# Tuning a nanobody against a bacterial cofactor biosynthesis protein

The target is a bacterial dinitrogenase iron-molybdenum cofactor biosynthesis domain-containing protein: MAHVAIPVFRSRIAPVFDSCLRVLLIHIENDHEIKRTELRFDNLSSSERIAALQRAGVTTLICGGISEVLHTMLQSSGVCTITGIAGHVEEVLAAFLANRLDEPQFYMPGRRASRERPLPDPRGSLK

The starting binder is a nanobody (VHH): DVQLVESGGGLVQPGGSLRLSCAYSGSISSIYFVDWYRQAPGKERELVAGIEFGSSGYADSTNYADSVKGRFTISRDSAKNTVYLQMNSLKPEDTAVYYCNAFLGSGGKYGEYWGQGTQVTVSS

Folding the sequences together gives this model.
């Protein structure tokens, strides 16, 4: 069971989490979307944003840009973060569910493939 | 000061072609995407075409509204700081004000910007 949060701007991943206004909350069971709701982040402080994600039971955040401060706060709260993602929400979500979100077509501008780290998934290990 | 300026609109006969330009200027650190929207009289603004600027070494990704697929092509020329919308086989239903919309970084902040629009009229 997983609750995935996706900051959105219209049909796209919001380019910046820190100032986003809307977050999709997606309930996933057995690698399928079961339910989808929306959280409003209008006028929320950084700490209120983190608290809202925690109260919603979010386990994973998929986002574009994020400040170092918010990124650190999320990691400290136990939320798995997948950052630097761009694209349309439905394509990104489909790629996430298929374990293919590491493909370069989903990289926001200026991001590049990791040059210093091996792929971490031992089951789908690549060298 | 980021600015988006559309140009290339005008009056054209059905079946004709136009190329719209969206010139962007100012202190721009990165561009995430550029979209063309249109709004016909009495209708809501609708997405026409979008281009995601590809990261280094990767191609741009494009998308189109169903009503324009196969007739319109979005592209860019970053050397000229311009995104284009090539519109072929124009129909009266394409008559609208066309707006350039971009999400980009400037001055350490990211935000959405809109042009003022350019009129396209396809007269029967």
């Amino acid at each position: 069971m997983a609750h995935v949060a996706i900051p959105v701007f219209r049909s796209r991943i919001a380019p910046v989490f820190d100032s986003c206004l809307r977050v999709l909350l997606i309930h996933i069971e057995n690698d399928h979307e079961i339910k989808r709701t929306e959280l409003r982040f209008d006028n929320l402080s950084s700490s209120e944003r983190i608290a809202a994600l925690q109260r919603a039971g979010v386990t994973t955040l998929i986002c574009g840009g994020i400040s170092e401060v918010l990124h650190t706060m999320l990691q400290s709260s136990g939320v798995c973060t997948i950052t630097g993602i761009a694209g349309h929400v439905e394509e990104v979500l489909a790629a996430f569910l298929a374990n293919r979100l590491d493909e370069p077509q989903f990289y926001m501008p200026g991001r590049r493939a990791s040059r210093e780290r091996p792929l971490p998934d031992p089951r789908g290990s690549l060298k | 000061d980021v600015q988006l300026v559309e140009s290339g609109g005008g009056l054209v006969q059905p079946g004709g072609s136009l190329r719209l330009s969206c010139a962007y200027s100012g202190s721009i650190s990165s561009i995430y995407f550029v979209d063309w929207y249109r709004q016909a009289p009495g209708k809501e603004r609708e997405l026409v075409a979008g281009i995601e600027f590809g990261s280094s070494g990767y191609a741009d990704s494009t998308n189109y509204a169903d009503s324009v697929k196969g007739r319109f092509t979005i592209s860019r020329d970053s050397a000229k700081n311009t995104v284009y919308l090539q519109m072929n086989s124009l129909k009266p239903e394409d008559t609208a004000v066309y707006y350039c919309n971009a999400f980009l970084g400037s001055g350490g902040k990211y935000g959405e910007y809109w042009g003022q629009g350019t009129q396209v009229t396809v007269s029967s």

The site on the target consists mostly of loops, which supply Arg10, Arg12, Pro15, Val16, Gly87, His88 and the stretch from Tyr107 to Arg111. A strand adds Phe9, while Pro104 and Gln105 are helical.

Numbering runs sequentially along each chain and follows no antibody scheme. CDR1, CDR2 and CDR3 are the nanobody's hypervariable loops. All structures and binding effects here are computational predictions, with no experimental measurement behind them.

## 1. Y32S

What happens when the binder's Tyr32, in CDR1, shrinks to serine? Predicted affinity is lower than for the starting design. Serine keeps a hydroxyl but gives up the aromatic ring. Neither design can be placed reliably on the target, so no particular contact accounts for the loss.

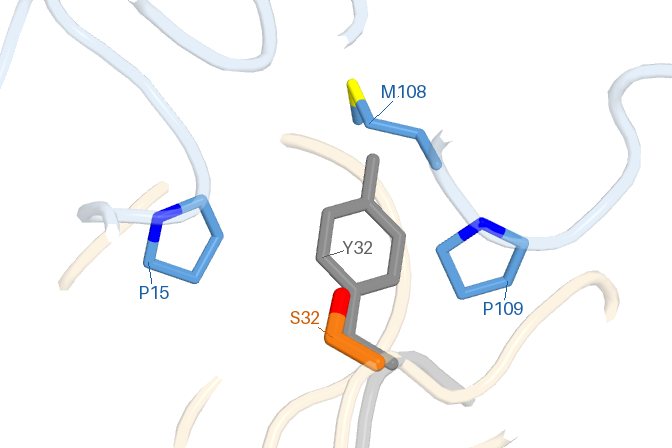
Y32S, with the old side chain in gray, the new one in orange, and target Pro15, Met108 and Pro109 in blue. Here and below, any dashes link polar atoms that lie close in one sampled model; the text goes by what most predictions agree on, which may be fewer bonds.

## 2. F33V

Can valine stand in for the binder's Phe33, also in CDR1? The mutant is expected to be a weaker binder. Its position on the target is uncertain, but since valine is also nonpolar, hydrophobicity alone seems insufficient here.

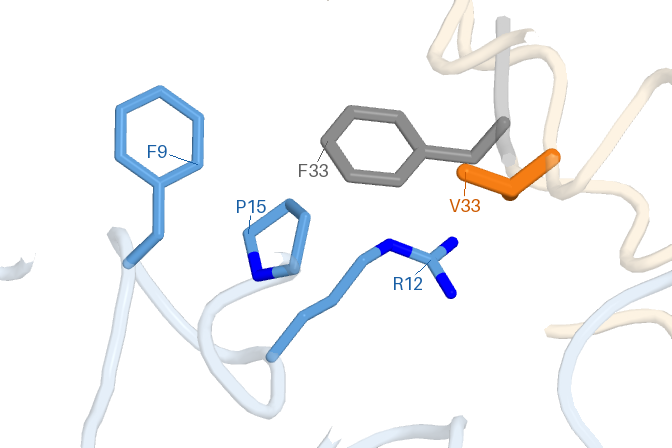
F33V with target Phe9, Arg12 and Pro15.

## 3. G50K

How does lysine fare in place of the binder's Gly50, in CDR2? It is expected to reduce affinity. A long, positive side chain appears where there was none, and without a dependable structure the effects of bulk and charge cannot be separated.

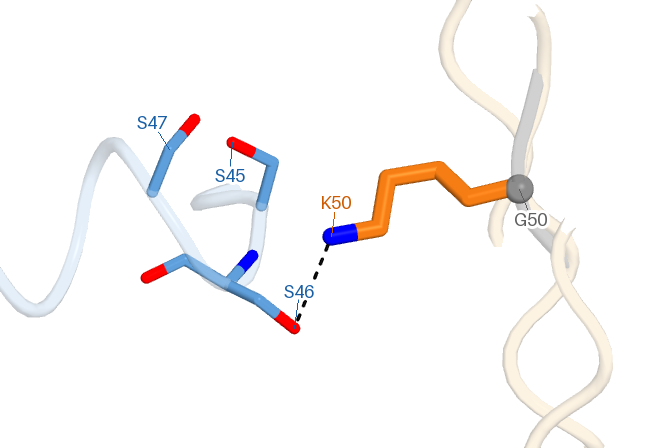
G50K with target Ser45, Ser46 and Ser47, the old binder overlaid on the new pose.

## 4. F53I

What if the binder's Phe53, in CDR2, becomes isoleucine? Predicted affinity is about the same, and the mutation is not kept. A branched hydrocarbon appears to serve about as well as a ring, though the binding mode remains unresolved.

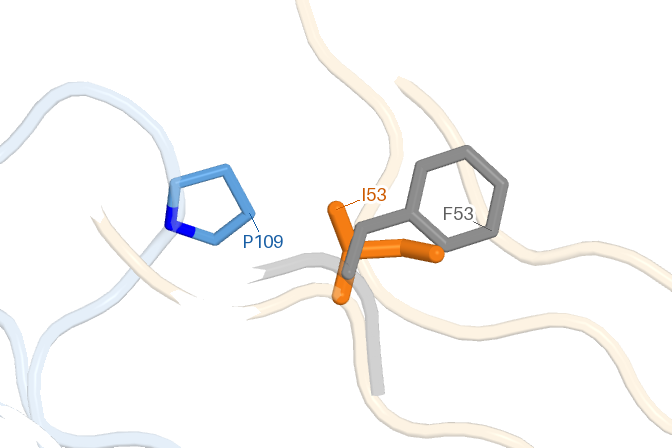
F53I with target Pro109.

## 5. E112D

Does shortening the binder's Glu112, in CDR3, to aspartate matter? By the model, this mutant is less likely to bind. The negative charge survives on a chain one carbon shorter, so reach may count, although neither structure is certain enough to show it.

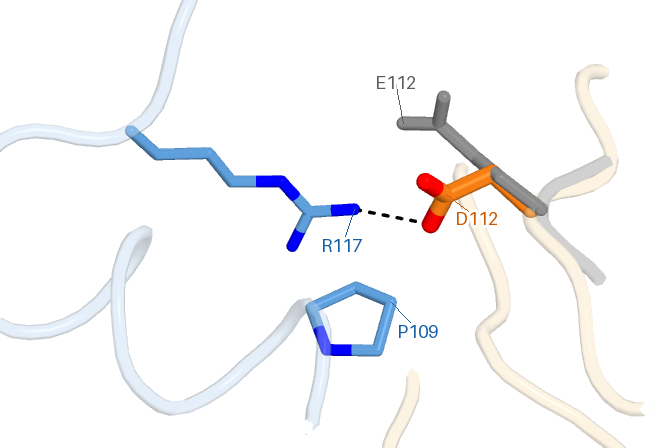
E112D with target Pro109 and Arg117, the old binder overlaid on the new pose.

## 6. Y32R

What does arginine do in place of the binder's Tyr32? Predicted affinity falls. Arginine is large, like tyrosine, but flexible and charged. No contacts can be assigned, yet together with serine it suggests that this position prefers a ring or a nonpolar surface.

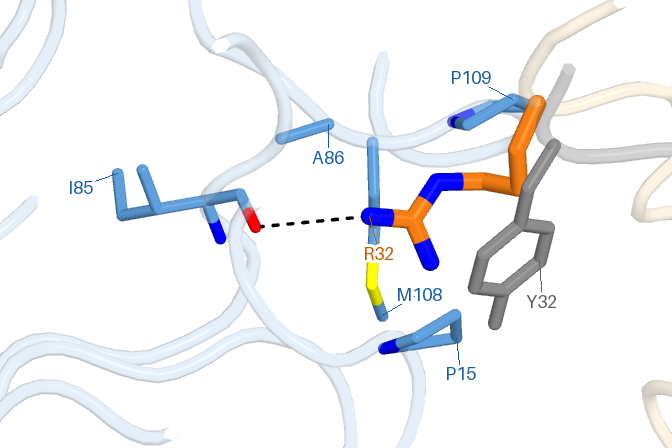
Y32R with target Pro15, Ile85, Ala86, Met108 and Pro109.

## 7. Y32D

And the opposite charge, aspartate, at binder position 32? This too is expected to reduce affinity. The placement is again unreliable, but with both charges disfavored, loss of the ring is the simpler inference.

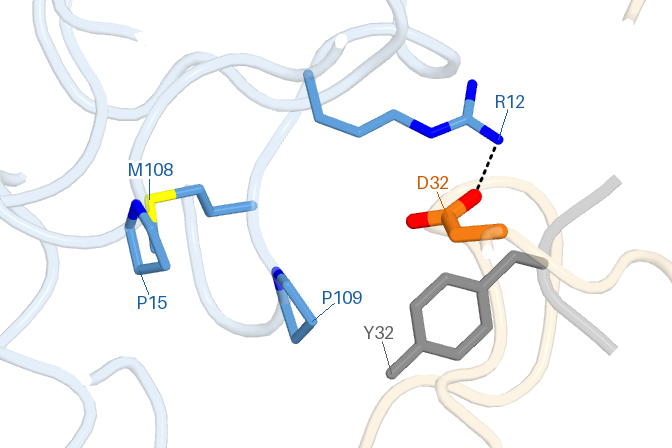
Y32D with target Arg12, Pro15, Met108 and Pro109.

## 8. G50F

Would phenylalanine suit the binder's position 50? The model expects a weaker binder than with glycine. The geometry is unsettled, but phenylalanine is neutral, so positive charge is unlikely to be the only difficulty here.

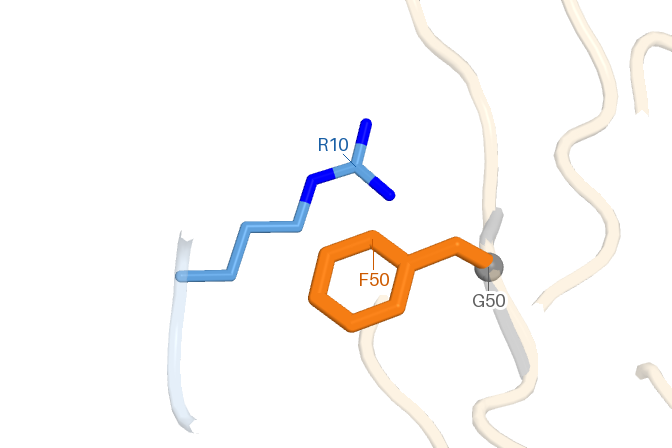
G50F with target Arg10, the old binder overlaid on the new pose.

## 9. F33Y

What comes of adding a hydroxyl to the binder's Phe33? Predicted affinity is lower with tyrosine. Taken with valine, this hints that the position favors a wholly nonpolar ring, though there are no trustworthy contacts to confirm it.

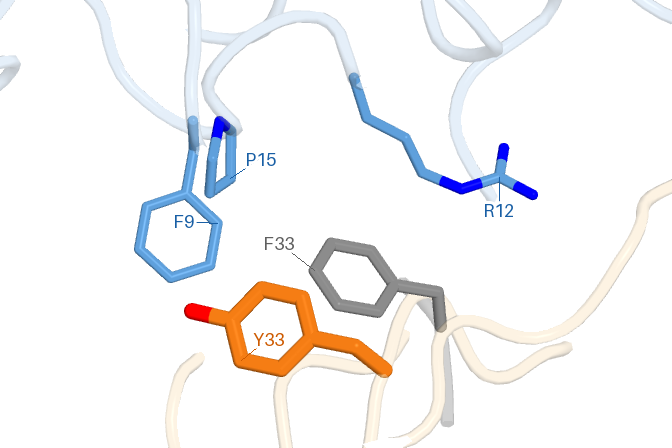
F33Y with target Phe9, Arg12 and Pro15.

## 10. G50N

How does asparagine, modest in size and polar, compare with the binder's Gly50? It makes binding less likely, by the model. Even this smaller side chain is disfavored, and the complex is too poorly defined to say why.

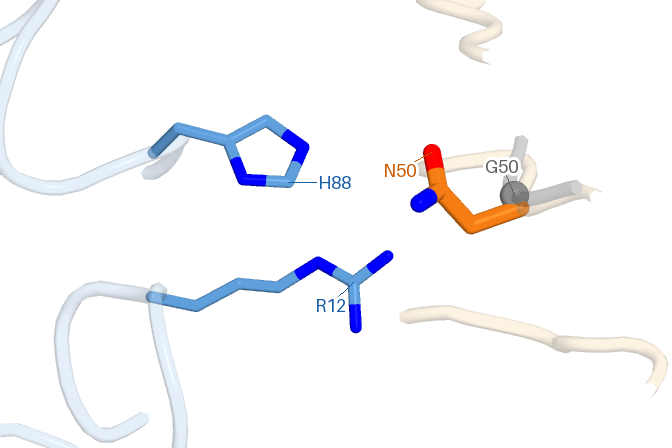
G50N with target Arg12 and His88.

## 11. G50Y

What about tyrosine, both aromatic and polar, at binder position 50? It is expected to reduce affinity, again with no clear binding mode. Since charged, polar and aromatic replacements all fall short, glycine's small size or backbone freedom may be what matters.

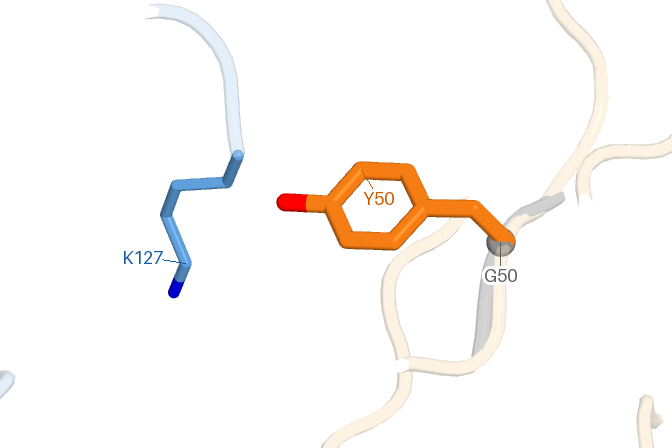
G50Y with target Lys127, the old binder overlaid on the new pose.

## 12. S30I

What happens when the binder's Ser30, in CDR1, becomes isoleucine? The mutation is expected to enhance affinity greatly, and this mutant replaces the start as the best design so far.

The nanobody now takes up a defined position, with Ile30 resting against target Pro109. A proline ring offers a hydrocarbon surface that suits isoleucine better than small, polar serine. This contact plausibly anchors CDR1, although the uncertain starting structure hides what serine was doing.

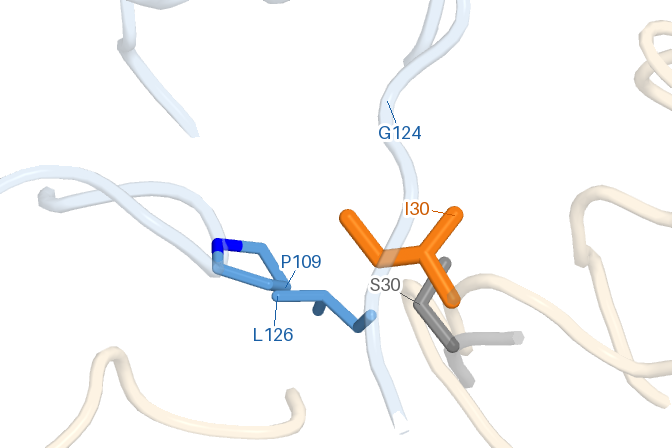
S30I with target Pro109, Gly124 and Leu126.

## 13. Y32F

With Ile30 in place, what does removing the hydroxyl from the binder's Tyr32 do? Predicted affinity is higher, making S30I/Y32F the best design so far.

Tyrosine and phenylalanine both lie against target Pro15 and Pro109, so the contact partners alone do not explain the gain. A hydroxyl may be costly to bury beside two nonpolar rings. That reading also fits the earlier losses with serine, arginine and aspartate, though those mutants lack Ile30.

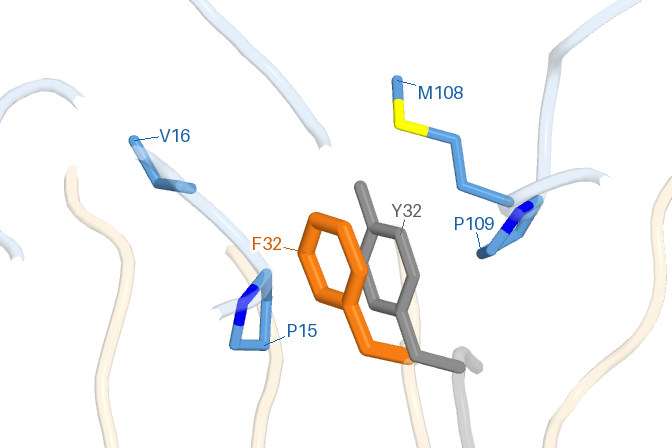
Y32F with target Pro15, Val16, Met108 and Pro109.

## 14. F103L

Can leucine take over from the binder's Phe103, in CDR3? The mutant is expected to be a much weaker binder than S30I/Y32F.

Phe103 sits against target Phe9 and Pro15. Leucine keeps Pro15 and meets target Leu126, but loses Phe9. The pairing of two aromatic rings probably contributes something the new contact cannot replace.

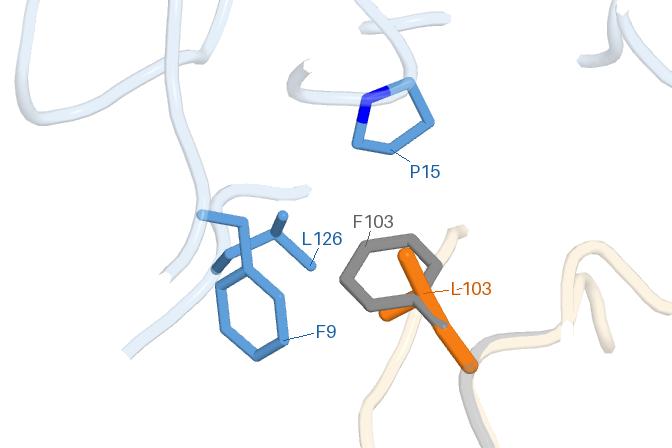
F103L with target Phe9, Pro15 and Leu126, the old binder overlaid on the new pose.

## 15. D35T

What if the binder's Asp35, in CDR1, becomes threonine? Predicted affinity drops sharply. Asp35 forms a salt bridge with target Arg12, which neutral threonine cannot do, and the mutant no longer has a reliable position on the target. The charge pair may help fix the nanobody's orientation.

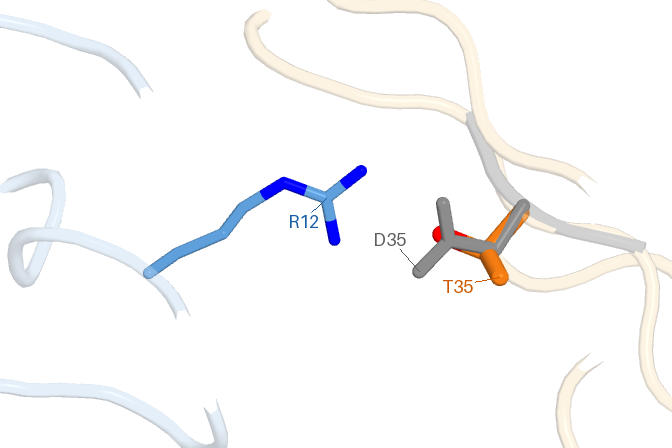
D35T with target Arg12, the mutant overlaid on the earlier design's pose.

## 16. D35Q

How does the longer glutamine fare at binder position 35? By the model, binding is far less likely than with aspartate. An amide can form hydrogen bonds but cannot reproduce the salt bridge to target Arg12, and the placement again becomes uncertain. Both replacements point to a need for negative charge.

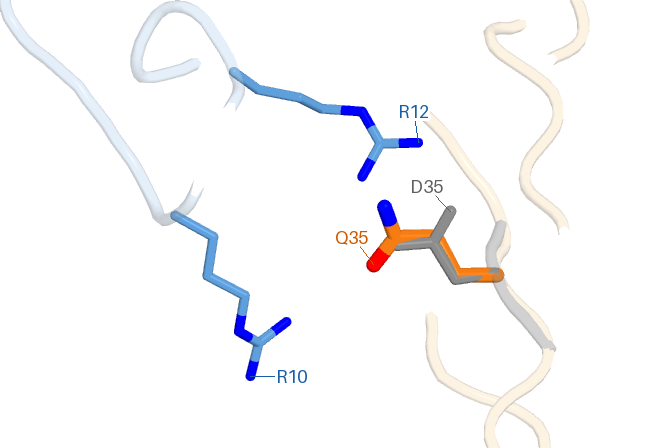
D35Q with target Arg10 and Arg12, the mutant overlaid on the earlier design's pose.

## 17. E112I

What does isoleucine do in place of the binder's Glu112? It is expected to reduce affinity greatly.

Glu112 both leans on target Phe9 and forms a salt bridge with target Arg10. Isoleucine offers nonpolar surface without charge, and the mutant cannot be positioned with confidence. Given the earlier loss with aspartate, glutamate's length and charge both appear to matter.

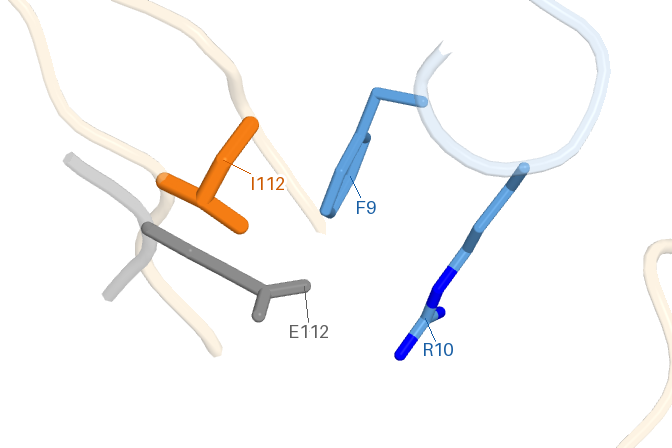
E112I with target Phe9 and Arg10.

## 18. Y58S

What follows from trimming the binder's Tyr58, in CDR2, to serine? Predicted affinity is lower, so tyrosine stays.

The ring nestles against target Pro104 and Tyr107, whereas serine only grazes Pro104. Elsewhere, the binder's Tyr37 gains a hydrogen bond to target Arg10, apparently too little to offset the lost packing.

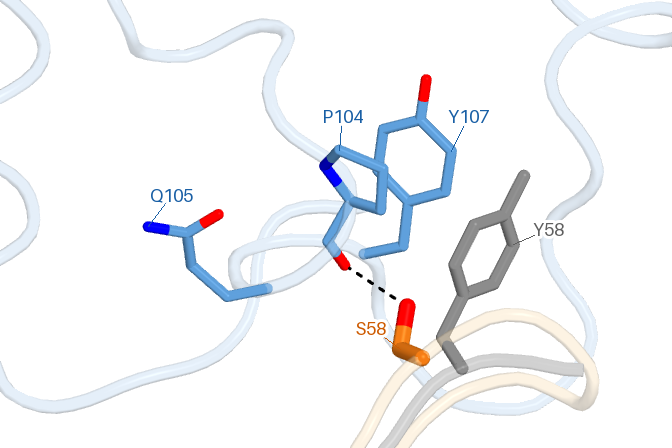
Y58S with target Pro104, Gln105 and Tyr107.

## What this target wants from a binder

The best design overall is S30I/Y32F: DVQLVESGGGLVQPGGSLRLSCAYSGSISIIFFVDWYRQAPGKERELVAGIEFGSSGYADSTNYADSVKGRFTISRDSAKNTVYLQMNSLKPEDTAVYYCNAFLGSGGKYGEYWGQGTQVTVSS

It is expected to be a much stronger binder than the start, and its interface is predicted with moderate confidence.

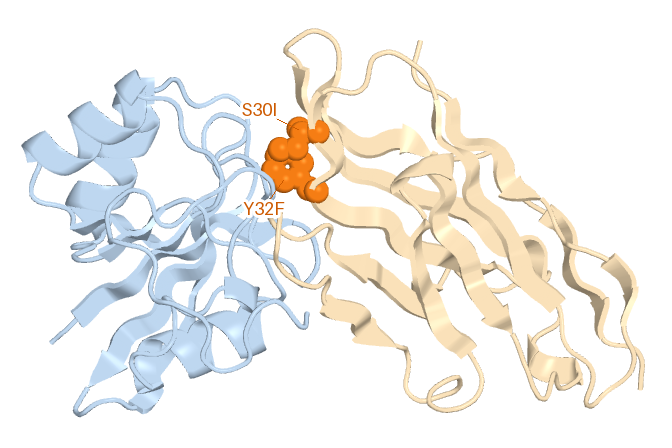
The whole final complex, with the target in pale blue, the binder in pale orange and the S30I/Y32F side chains as orange spheres.

The predictions favor nonpolar side chains over the target's Phe9, Pro15 and Pro109. On the binder, that means isoleucine at position 30 against Pro109, phenylalanine at 32 against both prolines, and phenylalanines at 33 and 103 against Phe9 and Pro15. The binder's Tyr58 extends the packing to target Pro104 and Tyr107.

They also favor acidic partners for the target's arginines: binder Asp35 for Arg12, and binder Glu112 for Arg10.

Other modelled contacts are untested by mutation. Binder Glu52 forms a salt bridge with target Arg12, binder Asn101 hydrogen-bonds to target Arg10, and binder Ser55 hydrogen-bonds to the backbone of target Arg111. The binder's Tyr110 and framework Asn63 touch target Val16 and His88, respectively.

On the binder, the predictions argue against neutralizing Asp35, shortening or neutralizing Glu112, removing the rings at 32, 33, 58 or 103, placing polar groups at 32 or 33, and replacing Gly50.